Interviewer: The target is the molybdopterin synthase sulfur carrier subunit from Bacillales.

Target sequence: MQVNVLFFASMADRTGTSRWASTLPSSATIEDVKQMVIETFPHSAELLSICHVAVNQEYVKGNPVLQPLDEIAFFPPVSGG

Starting nanobody: QVQLQESGGGLVQAGGSLRLSCAASGTISTFYYMGWYRQAPGKERELVAGIFKSEIIVYADSVKSRFTISRDNAKNTVYLQMNSLKPEDTAVYYCAARLDPESLYKYWGQGTQVTVSS

This is the structural model for those sequences.
């Protein structure tokens, strides 16, 4: 199945792109996508570990199973600490 | 600790094929991830292809459809089949392994040279 990955803010800087299309087996999860991103874009790994995740424009928690044509977005936290 | 040994590199003409092998001292069916990376002179090491324990596979865009990663758990070996080789594929190719999903630490082989002449 095909999914689209969006990288926002400093994640786009670390990966060198704002969009990345990926082909996954059925029943692939958010964690599978994160690990593919880590190996594809190793400079992004630390920032990715603190990103918020949205699927189809809704924030998600945990490790949901993905569906075909899902849009996964990774947002680094805003500074405000 | 895990030891990885690459083999199968060499000199090949453009358009040719090579198959790289990576033999591991551990039991690769228990490893979280194994991958092939390459480094050309003056460049950073980059992903070529990786395979996860779940059998999810990732390829760099530059090698997609030309290279195939595979795993043979019985032979404790990961392979990289490289077809339609280009001079741009010239690099030292390294095998790497991650043992568990909670660590980013990679064990690395010593590398094997692949040279593609025009």
């Amino acid at each position: 199945m095909q999914v689209n990955v969006l990288f926002f803010a400093s994640m786009a800087d670390r990966t060198g792109t704002s969009r990345w299309a990926s082909t996954l087996p059925s029943s692939a999860t958010i964690e599978d996508v994160k690990q593919m991103v880590i190996e594809t874009f190793p400079h992004s790994a630390e920032l990715l570990s603190i990103c918020h995740v949205a699927v189809n424009q809704e924030y998600v928690k945990g490790n949901p199973v993905l569906q075909p044509l899902d849009e996964i977005a990774f947002f680094p936290p805003v500074s405000g600490g | 600790q895990v030891q990885l040994q690459e083999s199968g590199g060499g000199l090949v003409q453009a358009g040719g094929s090579l198959r790289l092998s990576c033999a591991a001292s551990g039991t690769i069916s228990t490893f979280y991830y194994m991958g092939w990376y390459r480094q050309a002179p003056g460049k950073e090491r980059e992903l070529v292809a990786g395979i996860f324990k779940s059998e999810i596979i990732v390829y760099a865009d530059s090698v997609k459809s030309r290279f195939t990663i595979s795993r043979d758990n019985a032979k404790n070996t990961v392979y990289l089949q490289m077809n339609s080789l280009k001079p741009e594929d010239t690099a030292v190719y390294y095998c790497a392994a991650r043992l568990d999903p909670e660590s980013l630490y990679k064990y690395w082989g010593q590398g094997t040279q692949v040279t593609v002449s025009s």

Designer: All structures and outcomes here are computed predictions, untested by experiment.

Interviewer: Numbering each chain sequentially, take Y33L+L104F, in the binder's CDR1 and CDR3. The starting design has no reliable pose, so the old contacts are unknown. Does this damage binding?

Designer: It does; predicted binding suffers. The variant cannot be placed reliably either, so contacts offer no explanation.

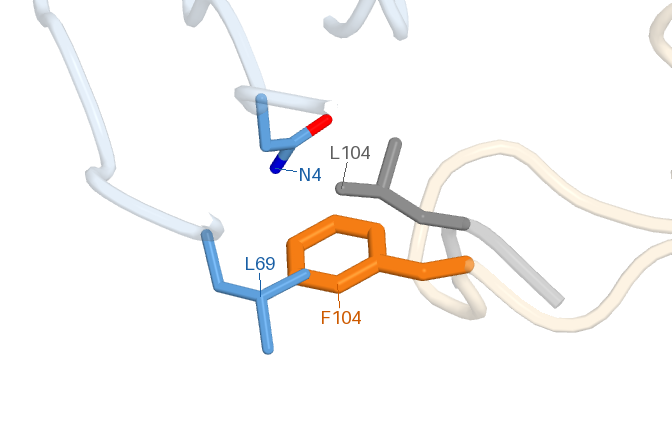
L104F near target N4 and L69, with the old binder overlaid on the new pose (old side chain gray, new orange, target blue). In every panel, a dashed line is a polar contact in that particular model; a bond that most other predictions lack is treated as absent in the text.

Interviewer: Would you keep or drop F52Y+S54N, at CDR2 positions whose contacts are also unknown?

Designer: Drop it; modelled binding is weaker. Its position on the target remains uncertain, and the starting design stays the baseline.

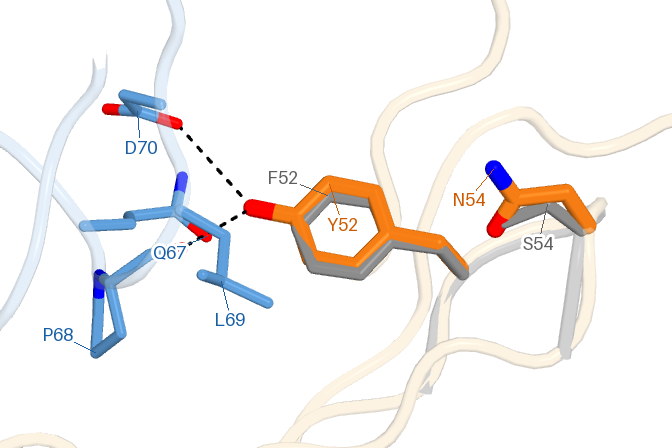
F52Y+S54N near target Q67, P68, L69 and D70, with the old binder overlaid on the new pose.

Interviewer: If F52Y+V58I, again in CDR2, were the only difference from that baseline, would binding remain the same?

Designer: No, it is predicted to decrease. Without a dependable pose, I cannot say why.

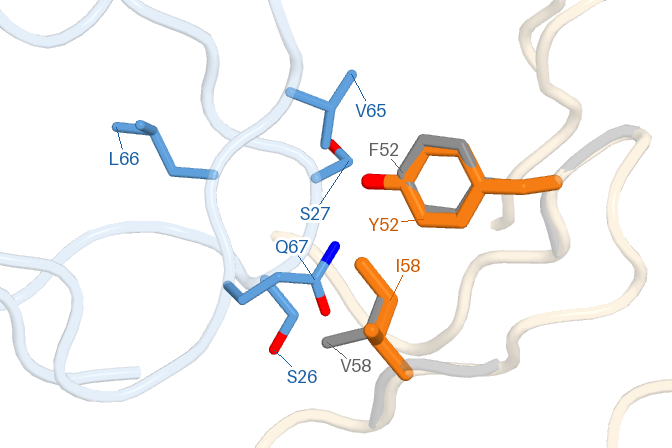
F52Y+V58I near target S26, S27 and V65 to Q67, with the old binder overlaid on the new pose.

Interviewer: Neither binder Y33 nor V58 has a known partner. Does Y33F+V58L strengthen the hold?

Designer: Yes, predicted binding strengthens, and this becomes the baseline. A credible pose emerges, with F33 against target E39 and L58 against target W20 and M36. Leucine reaches farther than valine, which may suit that hydrophobic pair, though losing the tyrosine hydroxyl could also matter.

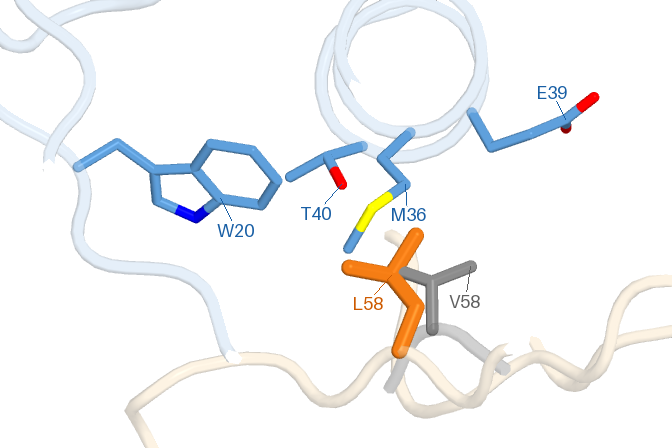
V58L beside target W20, M36, E39 and T40.

Interviewer: Binder I57 in CDR2 has no steady contact, while K106 in CDR3 forms a salt bridge with target E39. Is I57L+K106R a weaker or stronger partner?

Designer: Stronger, by prediction, so both substitutions carry forward. L57 only grazes target T23 and M36. R106 keeps the salt bridge, hydrogen-bonds to the backbone of target I38 and rests against P42. Arginine's broad guanidinium group can serve several partners at once, a plausible explanation, although its effect is not isolated.

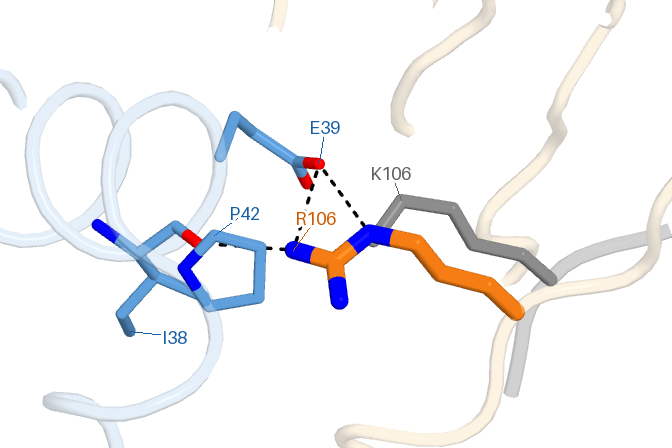
K106R beside target I38, E39 and P42.

Interviewer: Binder F52 lies against target Q35, M36 and E39, and L104 against target I38 and A45. Does F52L+L104V improve recognition?

Designer: No, computed recognition worsens. L52 retains only target Q35, and V104 trades target I38 for E46. Elsewhere, binder S54 gains a hydrogen bond to target D32, and binder L47 and L58 meet target E39, but other packing on target Q35, T40 and P42 disappears. The smaller side chains probably cover this helical surface less well.

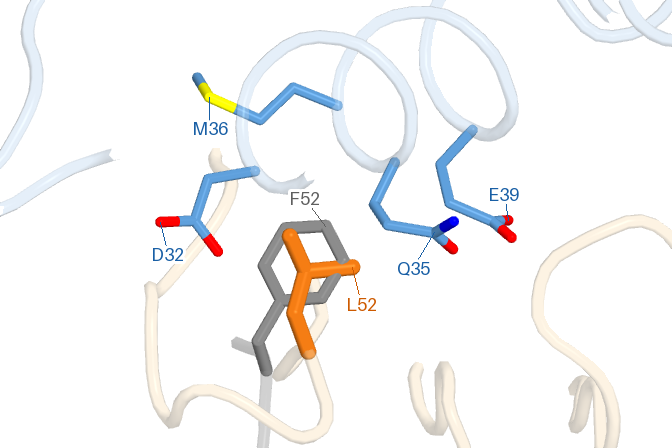
F52L beside target D32, Q35, M36 and E39.

Interviewer: In CDR2, I56 touches target P25 and D32, while L57 brushes target T23 and M36. Assess whether I56M+L57Y damages binding.

Designer: It doesn't; predicted binding is about the same, and the baseline stands. M56 adds target M36, Y57 still makes only glancing contact, and binder L104 loses target I38. The gain and loss may cancel.

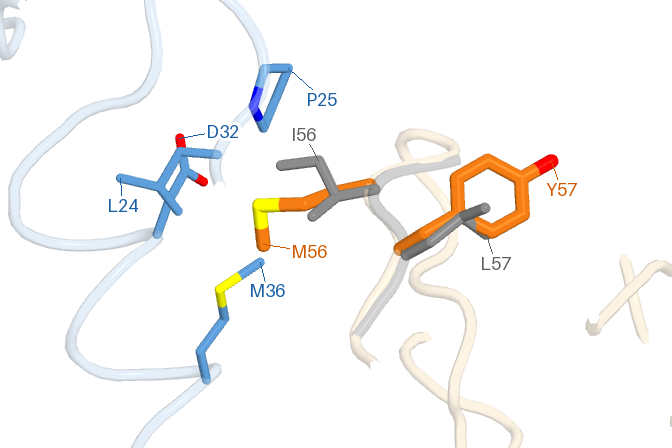
I56M+L57Y beside target L24, P25, D32 and M36.

Interviewer: Binder L58 sits on target W20 and M36, and L104 on target I38 and A45. Would you keep L58I+L104I?

Designer: Drop it; predicted binding suffers badly. I58 keeps both partners, but I104 merely skims target A45. Isoleucine branches closer to the backbone than leucine, so shape seems to matter at one or both sites, even with size unchanged.

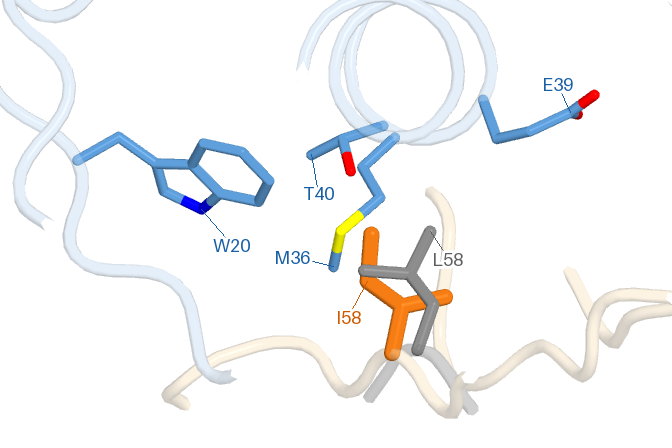
L58I beside target W20, M36, E39 and T40.

Interviewer: L58F+R106D changes that same CDR2 leucine and the arginine contacting target I38, E39 and P42. Would binding remain the same?

Designer: No, it is expected to fall sharply. No reliable pose remains. Aspartate would put a negative charge near target E39, and phenylalanine may crowd target W20 and M36; either could be responsible.

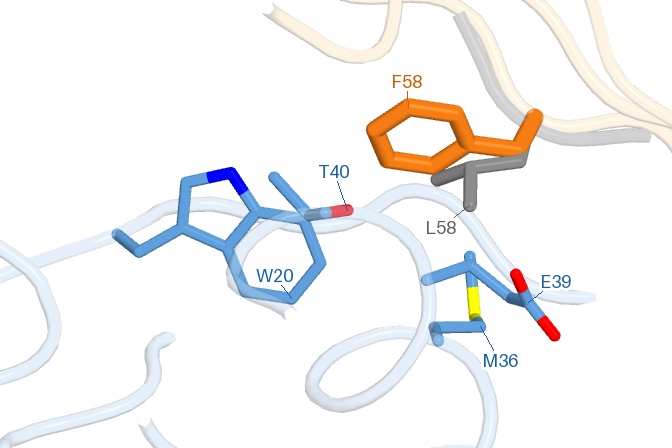
L58F overlaid on the earlier pose, beside target W20, M36, E39 and T40.

Interviewer: Neither S54 in CDR2 nor S103 in CDR3 touches the target consistently. Does S54N+S103D tighten the hold?

Designer: Yes, modelled binding strengthens, giving a new baseline. N54 hydrogen-bonds to target D32, perhaps because its amide reaches farther than serine's hydroxyl. D103 finds no steady partner, though an indirect contribution remains possible.

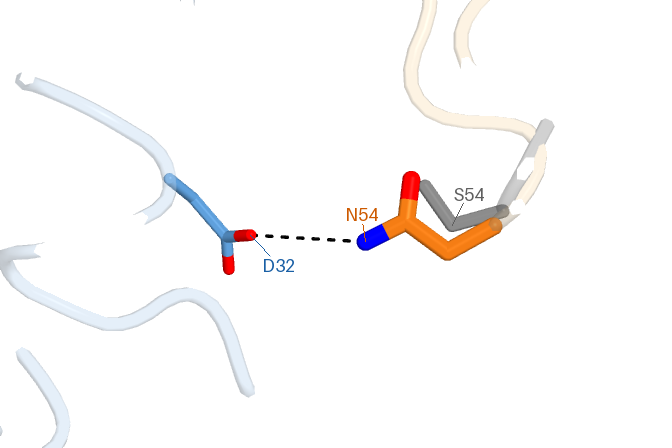
S54N beside target D32.

Interviewer: L58V+D103S restores two starting residues, replacing the leucine on target W20 and M36 and that unpartnered aspartate. Weaker or stronger?

Designer: Much weaker, the prediction suggests. V58 keeps target M36 but loses W20. Binder P101 also loses its backbone hydrogen bond to target Q35, while binder L47 picks up target E39. Valine looks too short here, but the change at 103 may share the blame.

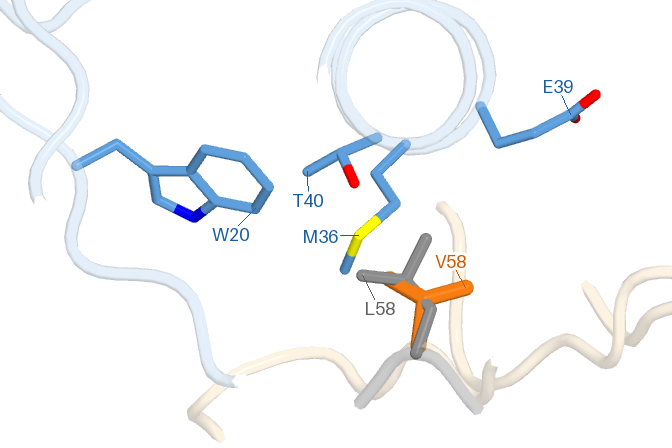
L58V beside target W20, M36, E39 and T40.

Interviewer: Binder N54 hydrogen-bonds to target D32, and P101 in CDR3 has that backbone bond to target Q35. Does N54Y+P101K confer better recognition?

Designer: No, predicted recognition is far worse. Both bonds vanish: Y54 has no steady contact, and K101 lies against target E31 instead. Tyrosine may be too bulky to replace the amide, and removing proline may loosen the loop.

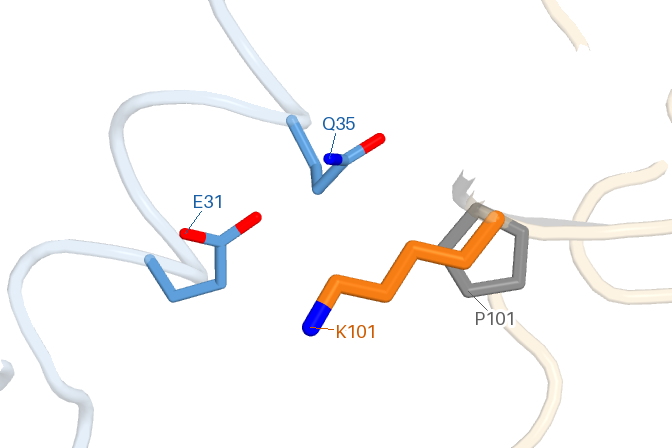
P101K beside target E31 and Q35.

Interviewer: F31 in CDR1 and K53 in CDR2 both lack steady target contacts. Does F31L+K53R harm binding?

Designer: It doesn't; computed binding improves, and this becomes the baseline. Neither new residue engages the target consistently, although binder framework residue K64 gains a hydrogen bond to target T23. The effect may be indirect, since contacts at the substituted sites don't explain it.

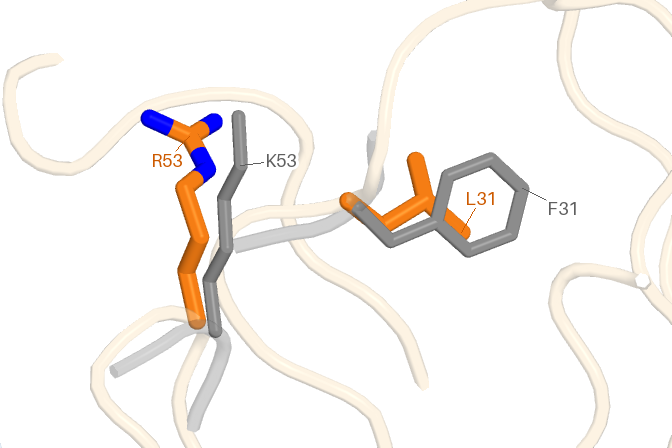
F31L+K53R, with no target residue close enough to be drawn.

Interviewer: Binder F52 still covers target Q35, M36 and E39, and L104 target I38 and A45. Keep or drop F52Y+L104P?

Designer: Drop it; predicted binding deteriorates greatly, and the pose becomes uncertain. Tyrosine's hydroxyl may be hard to accommodate, while proline removes leucine's reach and constrains the backbone.

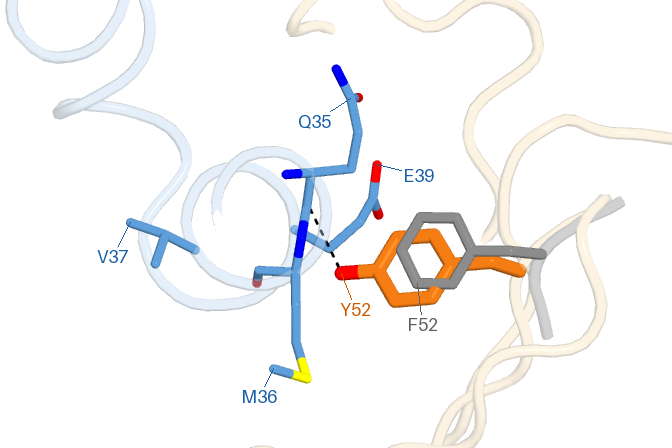
F52Y beside target Q35, M36, V37 and E39.

Interviewer: Binder F33 rests on target E39, while R106 pairs with that glutamate and bonds to the target I38 backbone. With only F33D+R106H changed, would binding hold steady?

Designer: No, modelled binding drops steeply, with no trustworthy pose. Aspartate probably repels target E39, and histidine, shorter and mostly neutral, is a poor stand-in for arginine in a salt bridge.

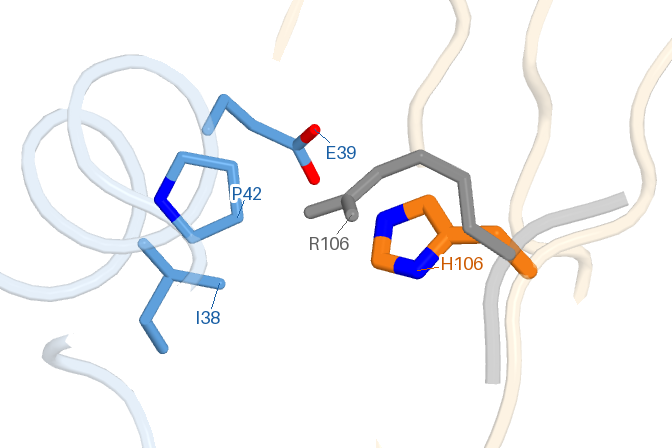
R106H overlaid on the earlier pose, beside target I38, E39 and P42.

Interviewer: Y32 in CDR1 leans on target Q35, and binder L58 on target W20 and M36. Does Y32D+L58A strengthen binding?

Designer: No, predicted binding gets much weaker. The new contacts cannot be assigned, but both substitutions remove substantial packing surface, which likely accounts for the loss.

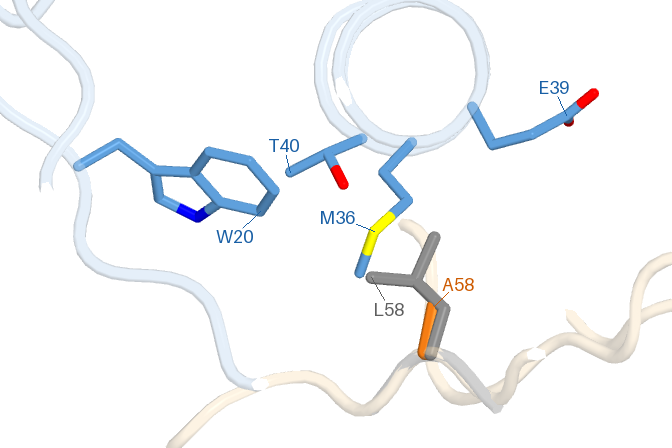
L58A, from Y32D+L58A, overlaid on the earlier pose beside target W20, M36, E39 and T40.

Interviewer: F33K+L58A pairs that same leucine substitution with lysine in place of the ring on target E39. Is it a weaker or stronger partner?

Designer: Far weaker, as modelled, and without a settled pose. Lysine could in principle pair with the glutamate, but any such benefit apparently fails to offset the lost packing. With L58A present, I cannot judge lysine alone.

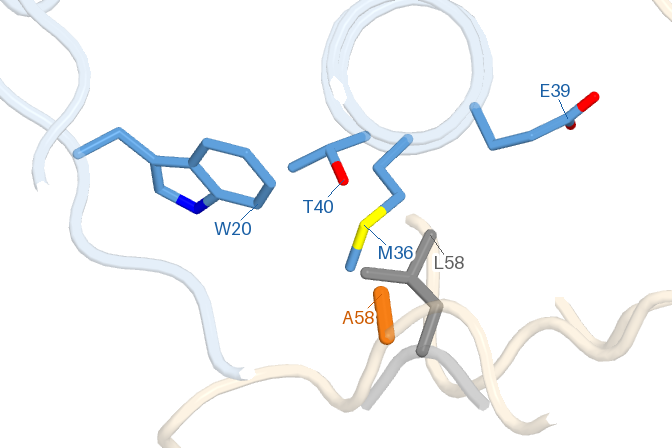
L58A, from F33K+L58A, overlaid on the earlier pose beside target W20, M36, E39 and T40.

Interviewer: Binder F33 and F52 both meet target E39, with F52 also on target Q35 and M36. Does F33I+F52Y improve recognition?

Designer: No, computed recognition worsens greatly, and the binder has no convincing placement. Isoleucine lacks the flat aromatic face, which may matter. Every variant containing F52Y has fared worse, though always with a second substitution.

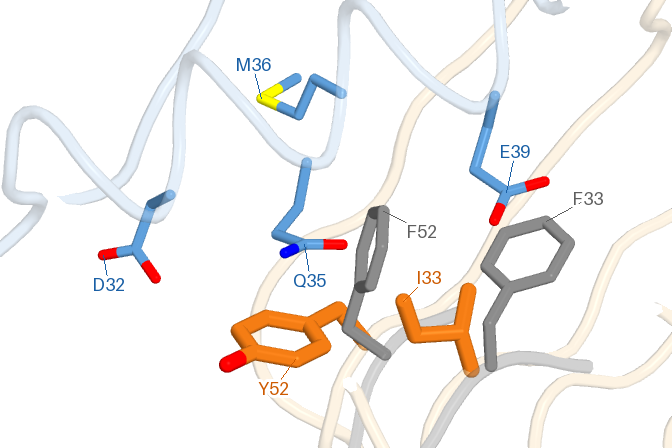
F33I+F52Y overlaid on the earlier pose, beside target D32, Q35, M36 and E39.

Interviewer: In CDR3, R98 hydrogen-bonds to target Q35 and forms a salt bridge with E39, while binder P101 makes its backbone bond to Q35. Assess whether R98G+P101N damages binding.

Designer: It does; predicted binding suffers severely, leaving no dependable pose. Glycine removes the charged side chain, and both substitutions probably make the loop more flexible.

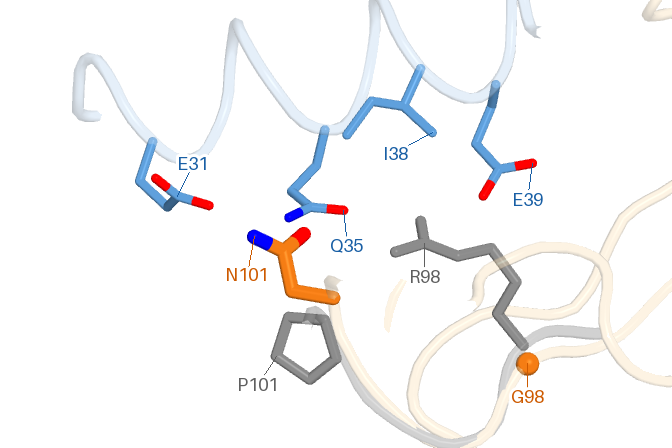
R98G+P101N overlaid on the earlier pose, beside target E31, Q35, I38 and E39.

Interviewer: Which design comes out best overall?

Designer: The one carrying F31L+Y33F+K53R+S54N+I57L+V58L+S103D+K106R. Its predicted binding is far better than the starting design's, with moderate confidence in the interface.

Final sequence: QVQLQESGGGLVQAGGSLRLSCAASGTISTLYFMGWYRQAPGKERELVAGIFRNEILLYADSVKSRFTISRDNAKNTVYLQMNSLKPEDTAVYYCAARLDPEDLYRYWGQGTQVTVSS

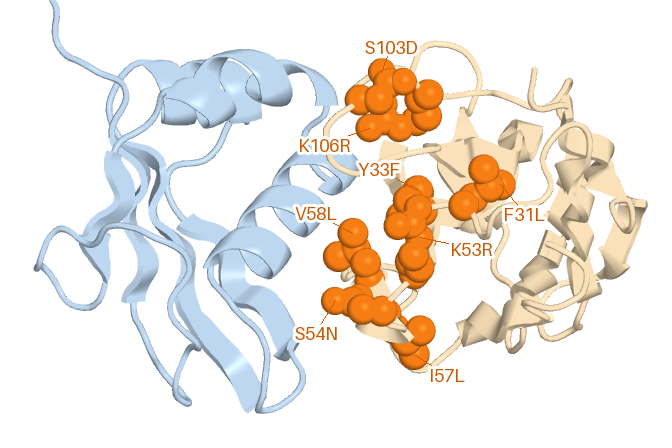
The final complex, with the target pale blue, the binder pale orange and side chains that differ from the start as orange spheres.

Interviewer: What does this target want from a binder?

Designer: The predictions favor surrounding the target's helical Q35 and E39 with positive charge, hydrogen bonds and aromatic rings. Binder R98 and R106 supply the salt bridges, Y32, F33 and F52 the packing, and framework Y37 further hydrogen bonds to E39. Binder P101 makes a backbone bond to Q35, and N54 offers a compact amide to target D32.

Around that center, they favor aliphatic side chains of the appropriate shape: leucine at 58 for target W20 and M36, leucine at 104 for target I38 and A45, and framework L47 for target E39 and T40. Binder positions 56 and 57 appear more tolerant.

They disfavor acidic residues facing target E39, losing the binder's R98, R106 or P101, replacing F52 with tyrosine or leucine, and reshaping L58 or L104. Because the substitutions come in pairs, each individual preference remains an inference.